# Editing a nanobody against a DUF5348 protein

The target was a DUF5348 domain-containing protein from Effusibacillus lacus, and the sequence studied may represent only one domain of it. Its site consisted of strands and loops, including both ends of the chain. The binder was a 126-residue nanobody. Nothing here was measured: all structures and outcomes are computed predictions.

Target sequence: MVNELRYRPSAKRWHAYRNGLYECPLHCGNLLAIQIGDGYFPCRLELDADWYVEIGETKLRLHPKTVYRAMLLF

Starting nanobody: EVQLVESGGGLVQPGGSLRLSCAASGRTFSIYFMAWFRQAPGQEREFVAGINRRGDFTLYADSVRGRFTNSRDNSKNTLYLQMNSLRAEDTAVYYCAAVGEGSTGWIQEESFYDYWGQGTLVTVSS

Structure prediction before any mutation:
Amino acid sequence: MVNELRYRPSAKRWHAYRNGLYECPLHCGNLLAIQIGDGYFPCRLELDADWYVEIGETKLRLHPKTVYRAMLLF
Amino acid sequence: EVQLVESGGGLVQPGGSLRLSCAASGRTFSIYFMAWFRQAPGQEREFVAGINRRGDFTLYADSVRGRFTNSRDNSKNTLYLQMNSLRAEDTAVYYCAAVGEGSTGWIQEESFYDYWGQGTLVTVSS
């Protein structure tokens, strides 16, 4: 079961949940494999002005109201 | 670097079970994802199952979901594949694979993995 990544506005940080239960906060530099369709692509969570993941050489900004599915690689 | 050695392959009847092991050695602290692939004669190597470092997420190919269980024991640096309800189409050489730092690509693709074992043959035949 993959984690659900949810943004917590009060903490200004993404948190990982599993089956709806809180598991841990996420930090810059954390490695993840984000789910896209049926595939999983490794990326690194980063914070500049906004939270984003680095996928290869591409940066994908995370939308605070979106729930992302990923496995934790750390 | 990292060496991977598979064991546990053999001949089994349809409906039977086997447990494969993959012992990892070397700089294993850099490994963050491990997987099993298999290759039947005349076929491309295909993803079977993968597991993250924490061991709390496992990914399976549709063809083996519900029959195979991937697990790992980090204290022994060993990856396991429990194969139940085996079928003739499961006949293949099974490979252990691992990825360290710097790799990119889909985790279900063989090109993602840096380290490979020699393979262990599983034959399912009556």

Residues are numbered sequentially along each chain, without an antibody numbering scheme. All edits were to the nanobody, and each trial was compared with the current lead, initially the starting design.

## Trial 1

D56Y/F57S was predicted to improve binding and became the current lead. In CDR2, Asp56 had formed a salt bridge with target Arg18 but lay near the like-charged Glu23. Tyr56 kept a backbone hydrogen bond to Arg18 and rested against Glu23 and Leu72, plausibly relieving repulsion. Ser57 exchanged phenylalanine's contacts with target Met1, Val2, Tyr40 and Met71 for hydrogen bonds to Asn3 and the Leu72 backbone. Nearby, binder Thr58 gained hydrogen bonds to the target's N-terminus, while binder Arg54 lost its salt bridge to target Glu23.

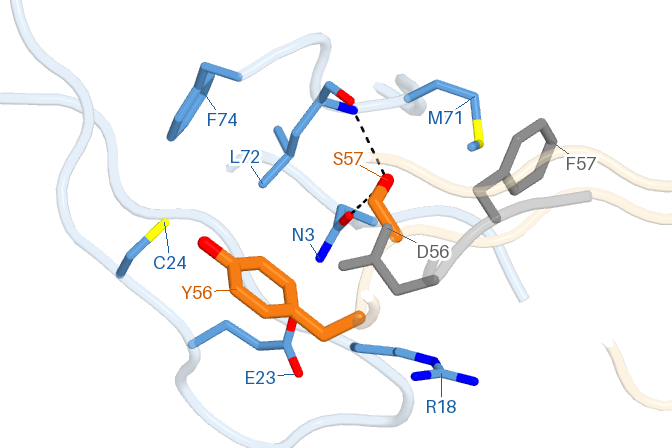
D56Y/F57S near target Asn3, Arg18, Glu23 and Leu72, with old side chains gray, new ones orange and target residues blue. Each close-up shows one of several predicted models, with close polar atoms joined by dashes; the text goes by what most predictions agree on, which may be fewer bonds.

## Trial 2

For Y32L/N52D, the prediction was that binding improved, and both edits were carried forward. In CDR1, Leu32 retained tyrosine's contact with target Leu73 but lost Leu31. In CDR2, Asp52 gave up asparagine's hydrogen bond to the target's Phe74 backbone and placed a negative charge near Glu23. These contacts did not explain the gain.

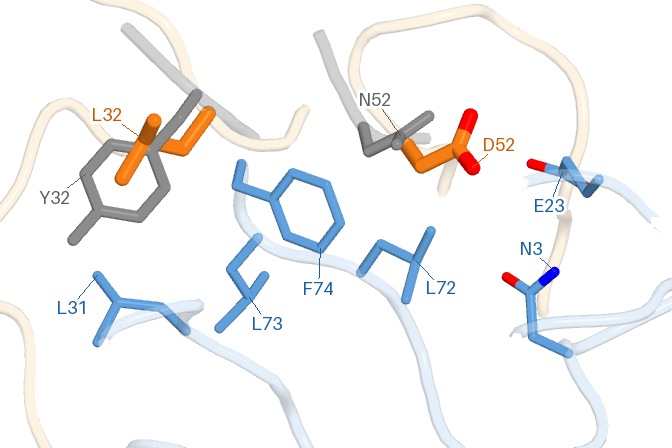
Y32L/N52D near target Glu23, Leu31, Leu73 and Phe74.

## Trial 3

Relative to the current lead, L59Q/G105T seemed to strongly disfavor complex formation in the model and was discarded. No reliable complex emerged, so only the former contacts offered clues. Leu59 in CDR2 had nestled against target Val2, Tyr40 and Met71, a nonpolar patch probably ill suited to glutamine. Gly105 in CDR3 had only grazed target Phe41 and Pro42.

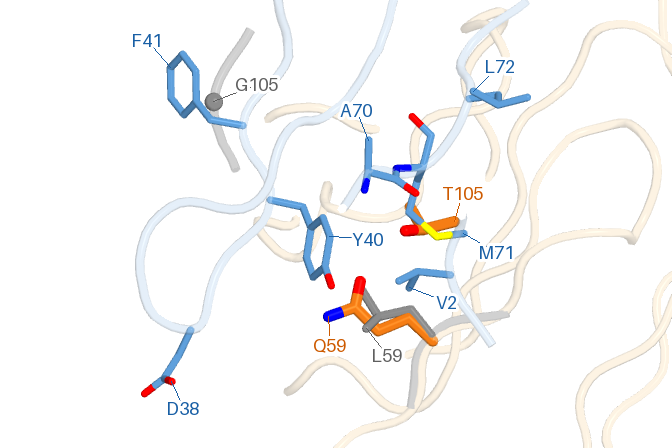
L59Q/G105T overlaid on the earlier pose, near target Val2, Tyr40, Phe41 and Met71.

## Trial 4

R53E/T58I greatly weakened predicted binding and was rejected, with no dependable placement. In CDR2, Arg53 had merely brushed target Phe74, whereas Thr58 had made both backbone and side-chain hydrogen bonds to Met1. Isoleucine lacks threonine's hydroxyl, and glutamate reversed a charge, so either could have contributed.

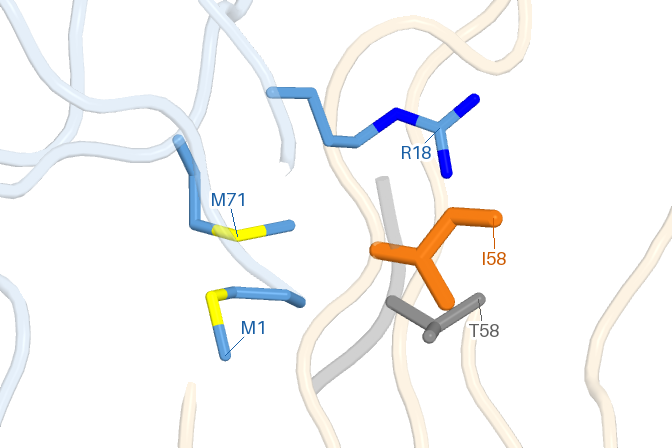
T58I near target Met1, Arg18 and Met71.

## Trial 5

With Y56N/S57F, computed binding deteriorated sharply, and the current lead stood. The binding mode became uncertain. Asparagine offered less surface than Tyr56 had laid against target Arg18 and Glu23, while phenylalanine could not reproduce serine's hydrogen bond to target Asn3.

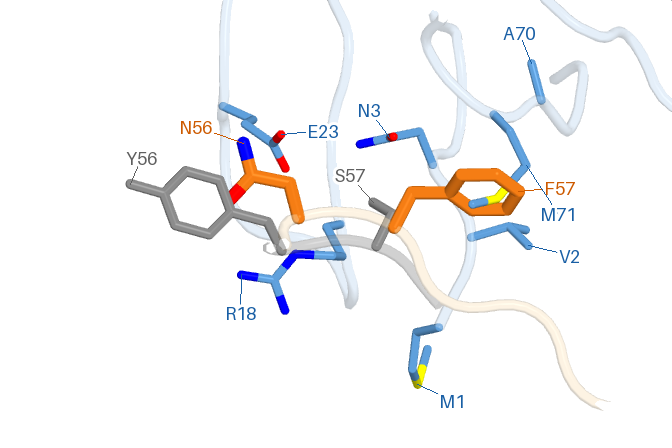
Y56N/S57F overlaid on the earlier pose, near target Asn3, Arg18 and Glu23.

## Trial 6

L59F/Q108W appeared to leave the modelled complex far less favorable and was dropped, having yielded no trustworthy structure. Phenylalanine may have crowded leucine's place beside target Val2, Tyr40 and Met71. In CDR3, tryptophan removed the Gln108 amide, which had hydrogen-bonded to the backbone of target Asp38 and Tyr40.

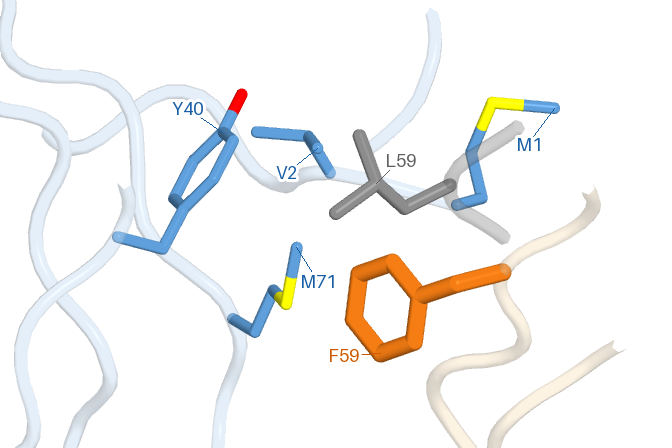
L59F near target Val2, Tyr40 and Met71.

## Trial 7

L32F/S57D was predicted to weaken binding severely and was set aside. Its docking was unresolved. Phenylalanine added bulk beside target Leu73, although the starting design had accommodated tyrosine there. Aspartate introduced a charge where serine had met target Asn3 and Met71, perhaps at a cost in desolvation.

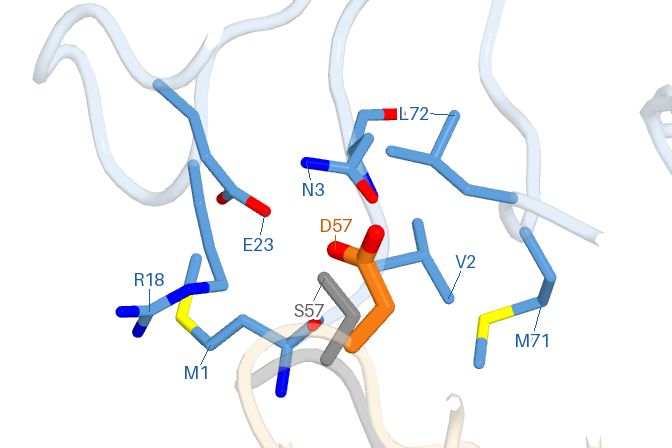
S57D overlaid on the earlier pose, near target Asn3 and Met71.

## Trial 8

The result for R53S/S57L was a steep decline in expected binding, and neither edit was kept. No convincing arrangement was found. Arg53 had offered little contact with target Phe74 to lose. Leucine at 57 might suit target Met71, but its side chain could not hydrogen-bond to Asn3.

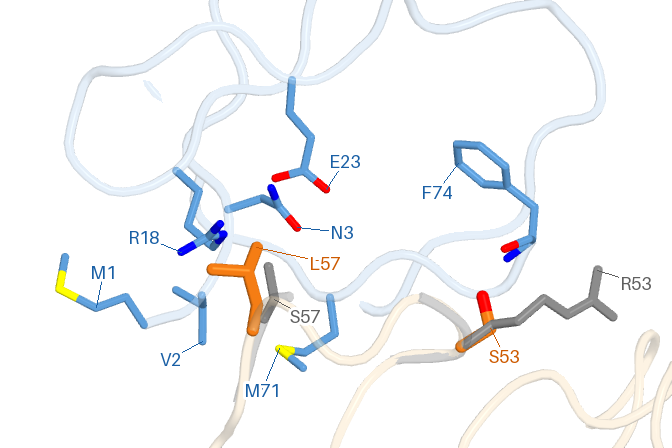
R53S/S57L overlaid on the earlier pose, near target Asn3, Met71 and Phe74.

## Trial 9

Against the current lead, L32M/Y56V seemed to heavily disfavor the computed complex and was abandoned. The nanobody could not be placed reliably. Methionine preserved nonpolar character near target Leu73, but valine was probably too short to cover target Arg18 and Glu23 as tyrosine had.

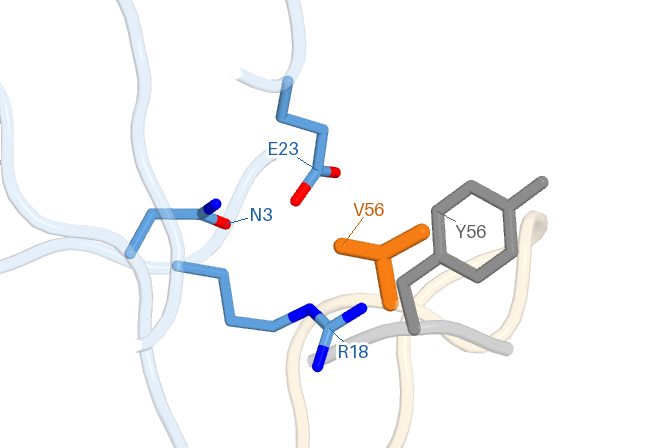
Y56V overlaid on the earlier pose, near target Asn3, Arg18 and Glu23.

## Trial 10

G105I/I107M greatly reduced predicted binding and was rejected, leaving the interface undefined. In CDR3, Ile107 had contacted target Ala33, Tyr40 and Met71 while pairing backbones with Tyr40. Flexible methionine may have fitted less snugly, and replacing Gly105 may have restricted the loop's shape.

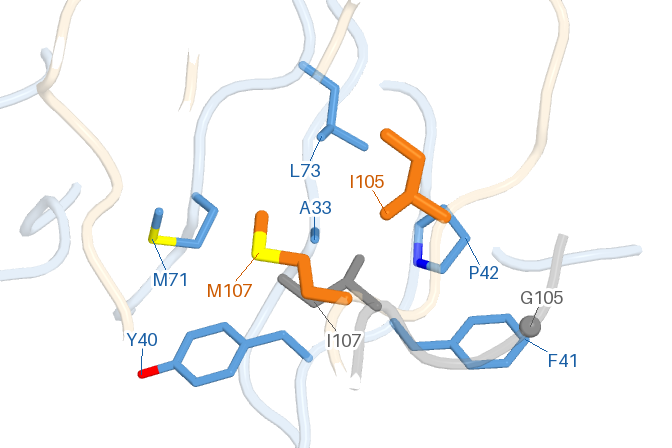
G105I/I107M overlaid on the earlier pose, near target Ala33, Tyr40, Phe41 and Met71.

## Trial 11

For D52N/Q108Y, modelled binding fell markedly, and the current lead was retained. No credible complex formed. Restoring Asn52 removed a negative charge near target Glu23, which might have seemed helpful. Tyrosine, however, eliminated the Gln108 amide that had bonded to the target backbone at Asp38 and Tyr40.

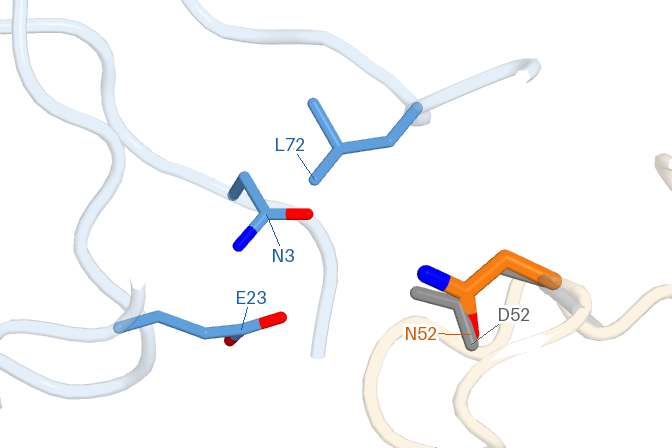
D52N overlaid on the earlier pose, near target Asn3, Glu23 and Leu72.

## Trial 12

S57Y/F112L seemed to favor complex formation in the prediction and became the current lead. Tyr57 retained serine's hydrogen bond to target Asn3, added one to the Leu72 backbone and lay against Val2, Met71 and Leu72. It apparently combined serine's polarity with a ring's contact surface. In CDR3, Leu112 preserved phenylalanine's contact with target Pro42. Binder Arg54 also gained a hydrogen bond to the target's Leu72 backbone, and binder Trp106 reached target Ile55. Neither edit was tested alone.

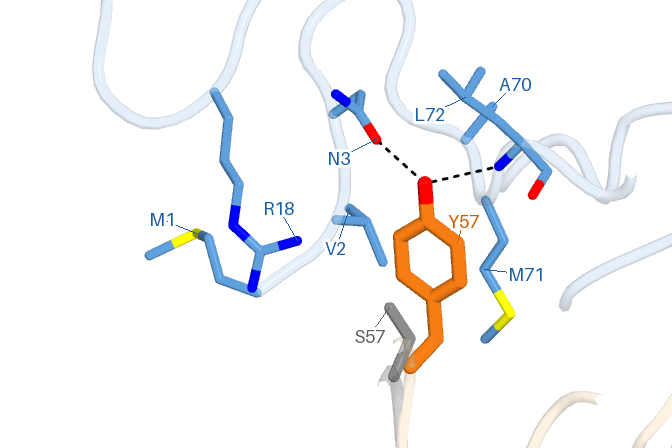
S57Y near target Val2, Asn3, Met71 and Leu72, with the old binder overlaid on the new pose.

## Trial 13

Y56V/L112I was computed to weaken binding greatly and was discarded. Tyr56 had hydrogen-bonded to target Arg18 and Glu23, whereas valine only skimmed Arg18. Ile112 likewise kept just a marginal contact with target Pro42. Both replacements branch close to the backbone and probably lacked the necessary reach.

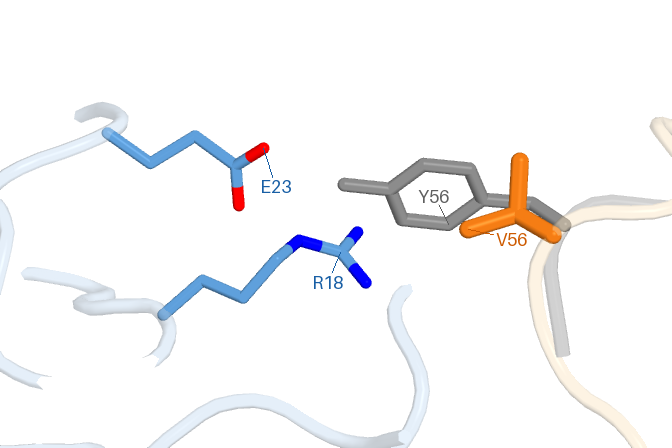
Y56V near target Arg18 and Glu23.

## Trial 14

With D52N/Y56D, expected binding deteriorated severely, so these reversions were not adopted. The geometry was uncertain. Asp52 had made only a faint contact with target Leu73. Aspartate at 56 sacrificed tyrosine's ring and may have revived the repulsion with target Glu23.

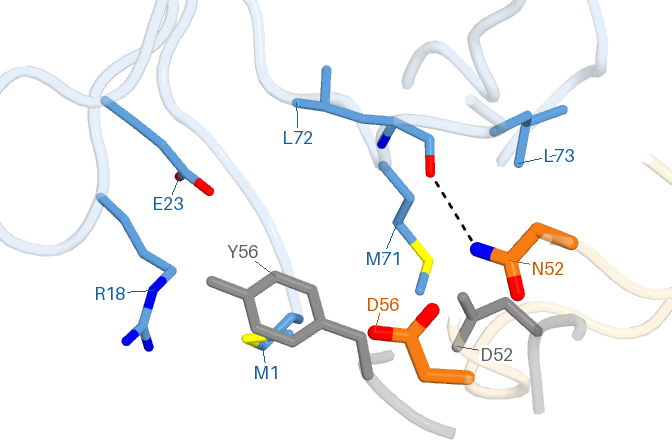
D52N/Y56D near target Arg18, Glu23 and Leu73.

## Trial 15

Y57R/G105R appeared to strongly disfavor the predicted complex and was dropped, without a dependable structure. Arginine put a charge where Tyr57 had met the nonpolar target residues Val2, Met71 and Leu72. The other arginine replaced Gly105 near target Phe41 and Pro42, possibly straining CDR3.

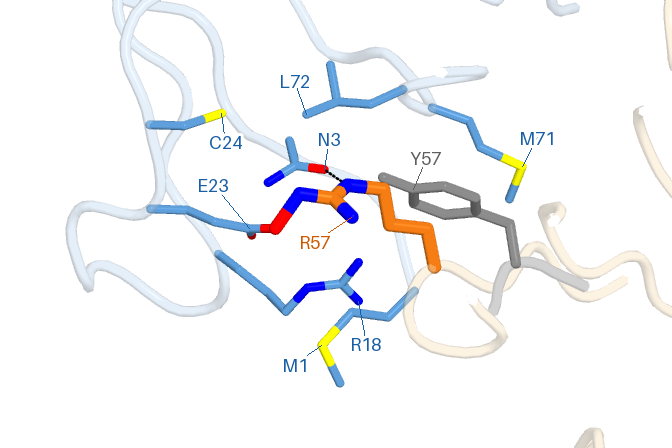
Y57R near target Asn3, Met71 and Leu72.

## Trial 16

W106F/Q108Y sharply weakened modelled binding and was rejected. No orientation was well supported. In CDR3, Trp106 had spanned target Ile36, Gly39, Tyr40, Phe41 and Ile55, a surface phenylalanine would probably cover less fully. The hydrogen-bonding amide of Gln108 was also removed.

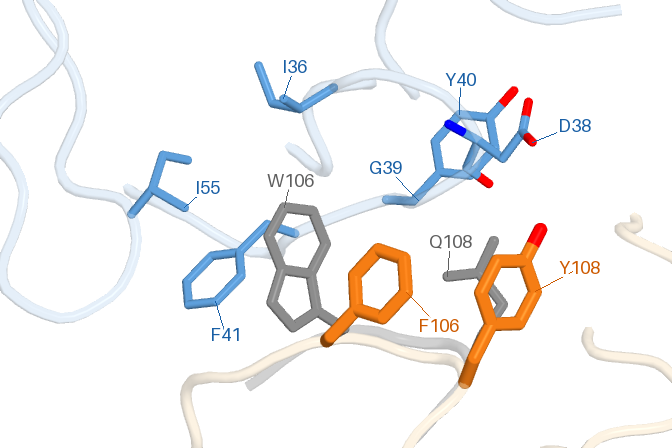
W106F/Q108Y overlaid on the earlier pose, near target Ile36, Asp38, Tyr40 and Phe41.

## Trial 17

For L59G/L112M, predicted binding dropped steeply, and the current lead remained. The complex was poorly defined. Glycine removed the side chain that had rested against target Tyr40 and Met71, probably leaving a gap, while methionine altered the shape presented to target Pro42.

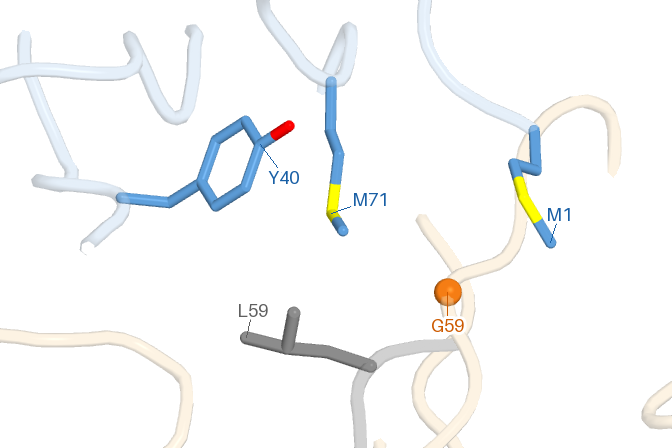
L59G near target Met1, Tyr40 and Met71.

## Trial 18

Compared with the current lead, F33V/G105K seemed far less favorable to the computed complex and was not kept. No reliable docking emerged. Valine shortened the CDR1 side chain that had contacted target Met71, and lysine added bulk and charge near target Phe41 and Pro42.

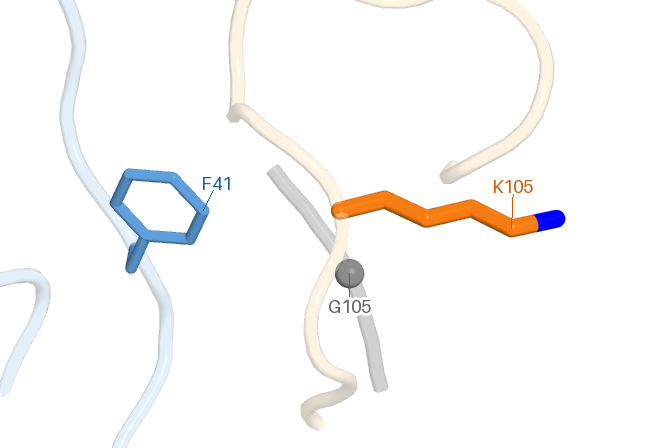
G105K near target Phe41.

## What the predictions favor

The best design came from trial 12 and carried Y32L/N52D/D56Y/F57Y/F112L relative to the start. Its predicted binding was far better than the starting nanobody's, although its modelled interface was only moderately certain.

Final nanobody: EVQLVESGGGLVQPGGSLRLSCAASGRTFSILFMAWFRQAPGQEREFVAGIDRRGYYTLYADSVRGRFTNSRDNSKNTLYLQMNSLRAEDTAVYYCAAVGEGSTGWIQEESLYDYWGQGTLVTVSS

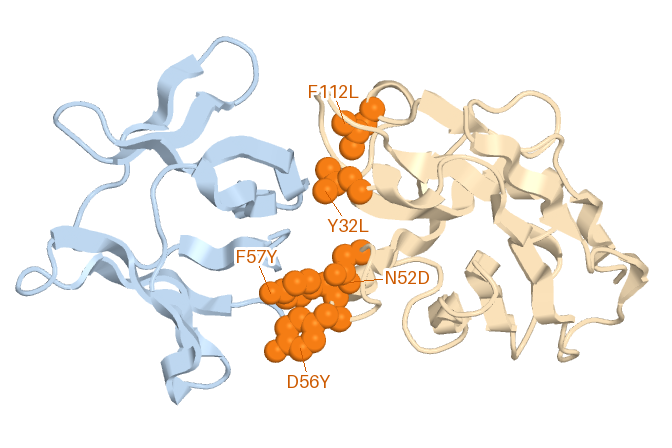
The final complex, with the target pale blue, the binder pale orange and side chains differing from the start as orange spheres.

Because edits came in pairs, individual preferences remain inferences. In CDR2, the predictions favor tyrosine at 56, bridging target Arg18 and Glu23, and a hydroxyl-bearing residue at 57 for target Asn3, ideally tyrosine, which also covers Val2, Met71 and Leu72. Leucine suits position 59, against target Tyr40 and Met71.

In CDR3, they favor the broad ring of Trp106, Ile107 pairing backbones with target Tyr40, and the Gln108 amide bonding to the target backbone. Nonpolar contacts complete the interface: binder Leu112 with target Pro42, binder Leu32 with target Leu31, and binder Phe33 with target Met71.

The predictions argue against short side chains at 56, charged or purely nonpolar ones at 57, replacing Leu59, and aromatics at 108. Asp52, Arg53 and Gly105 also seem best retained despite their sparse contacts, since every pair of edits that replaced one of them fared much worse.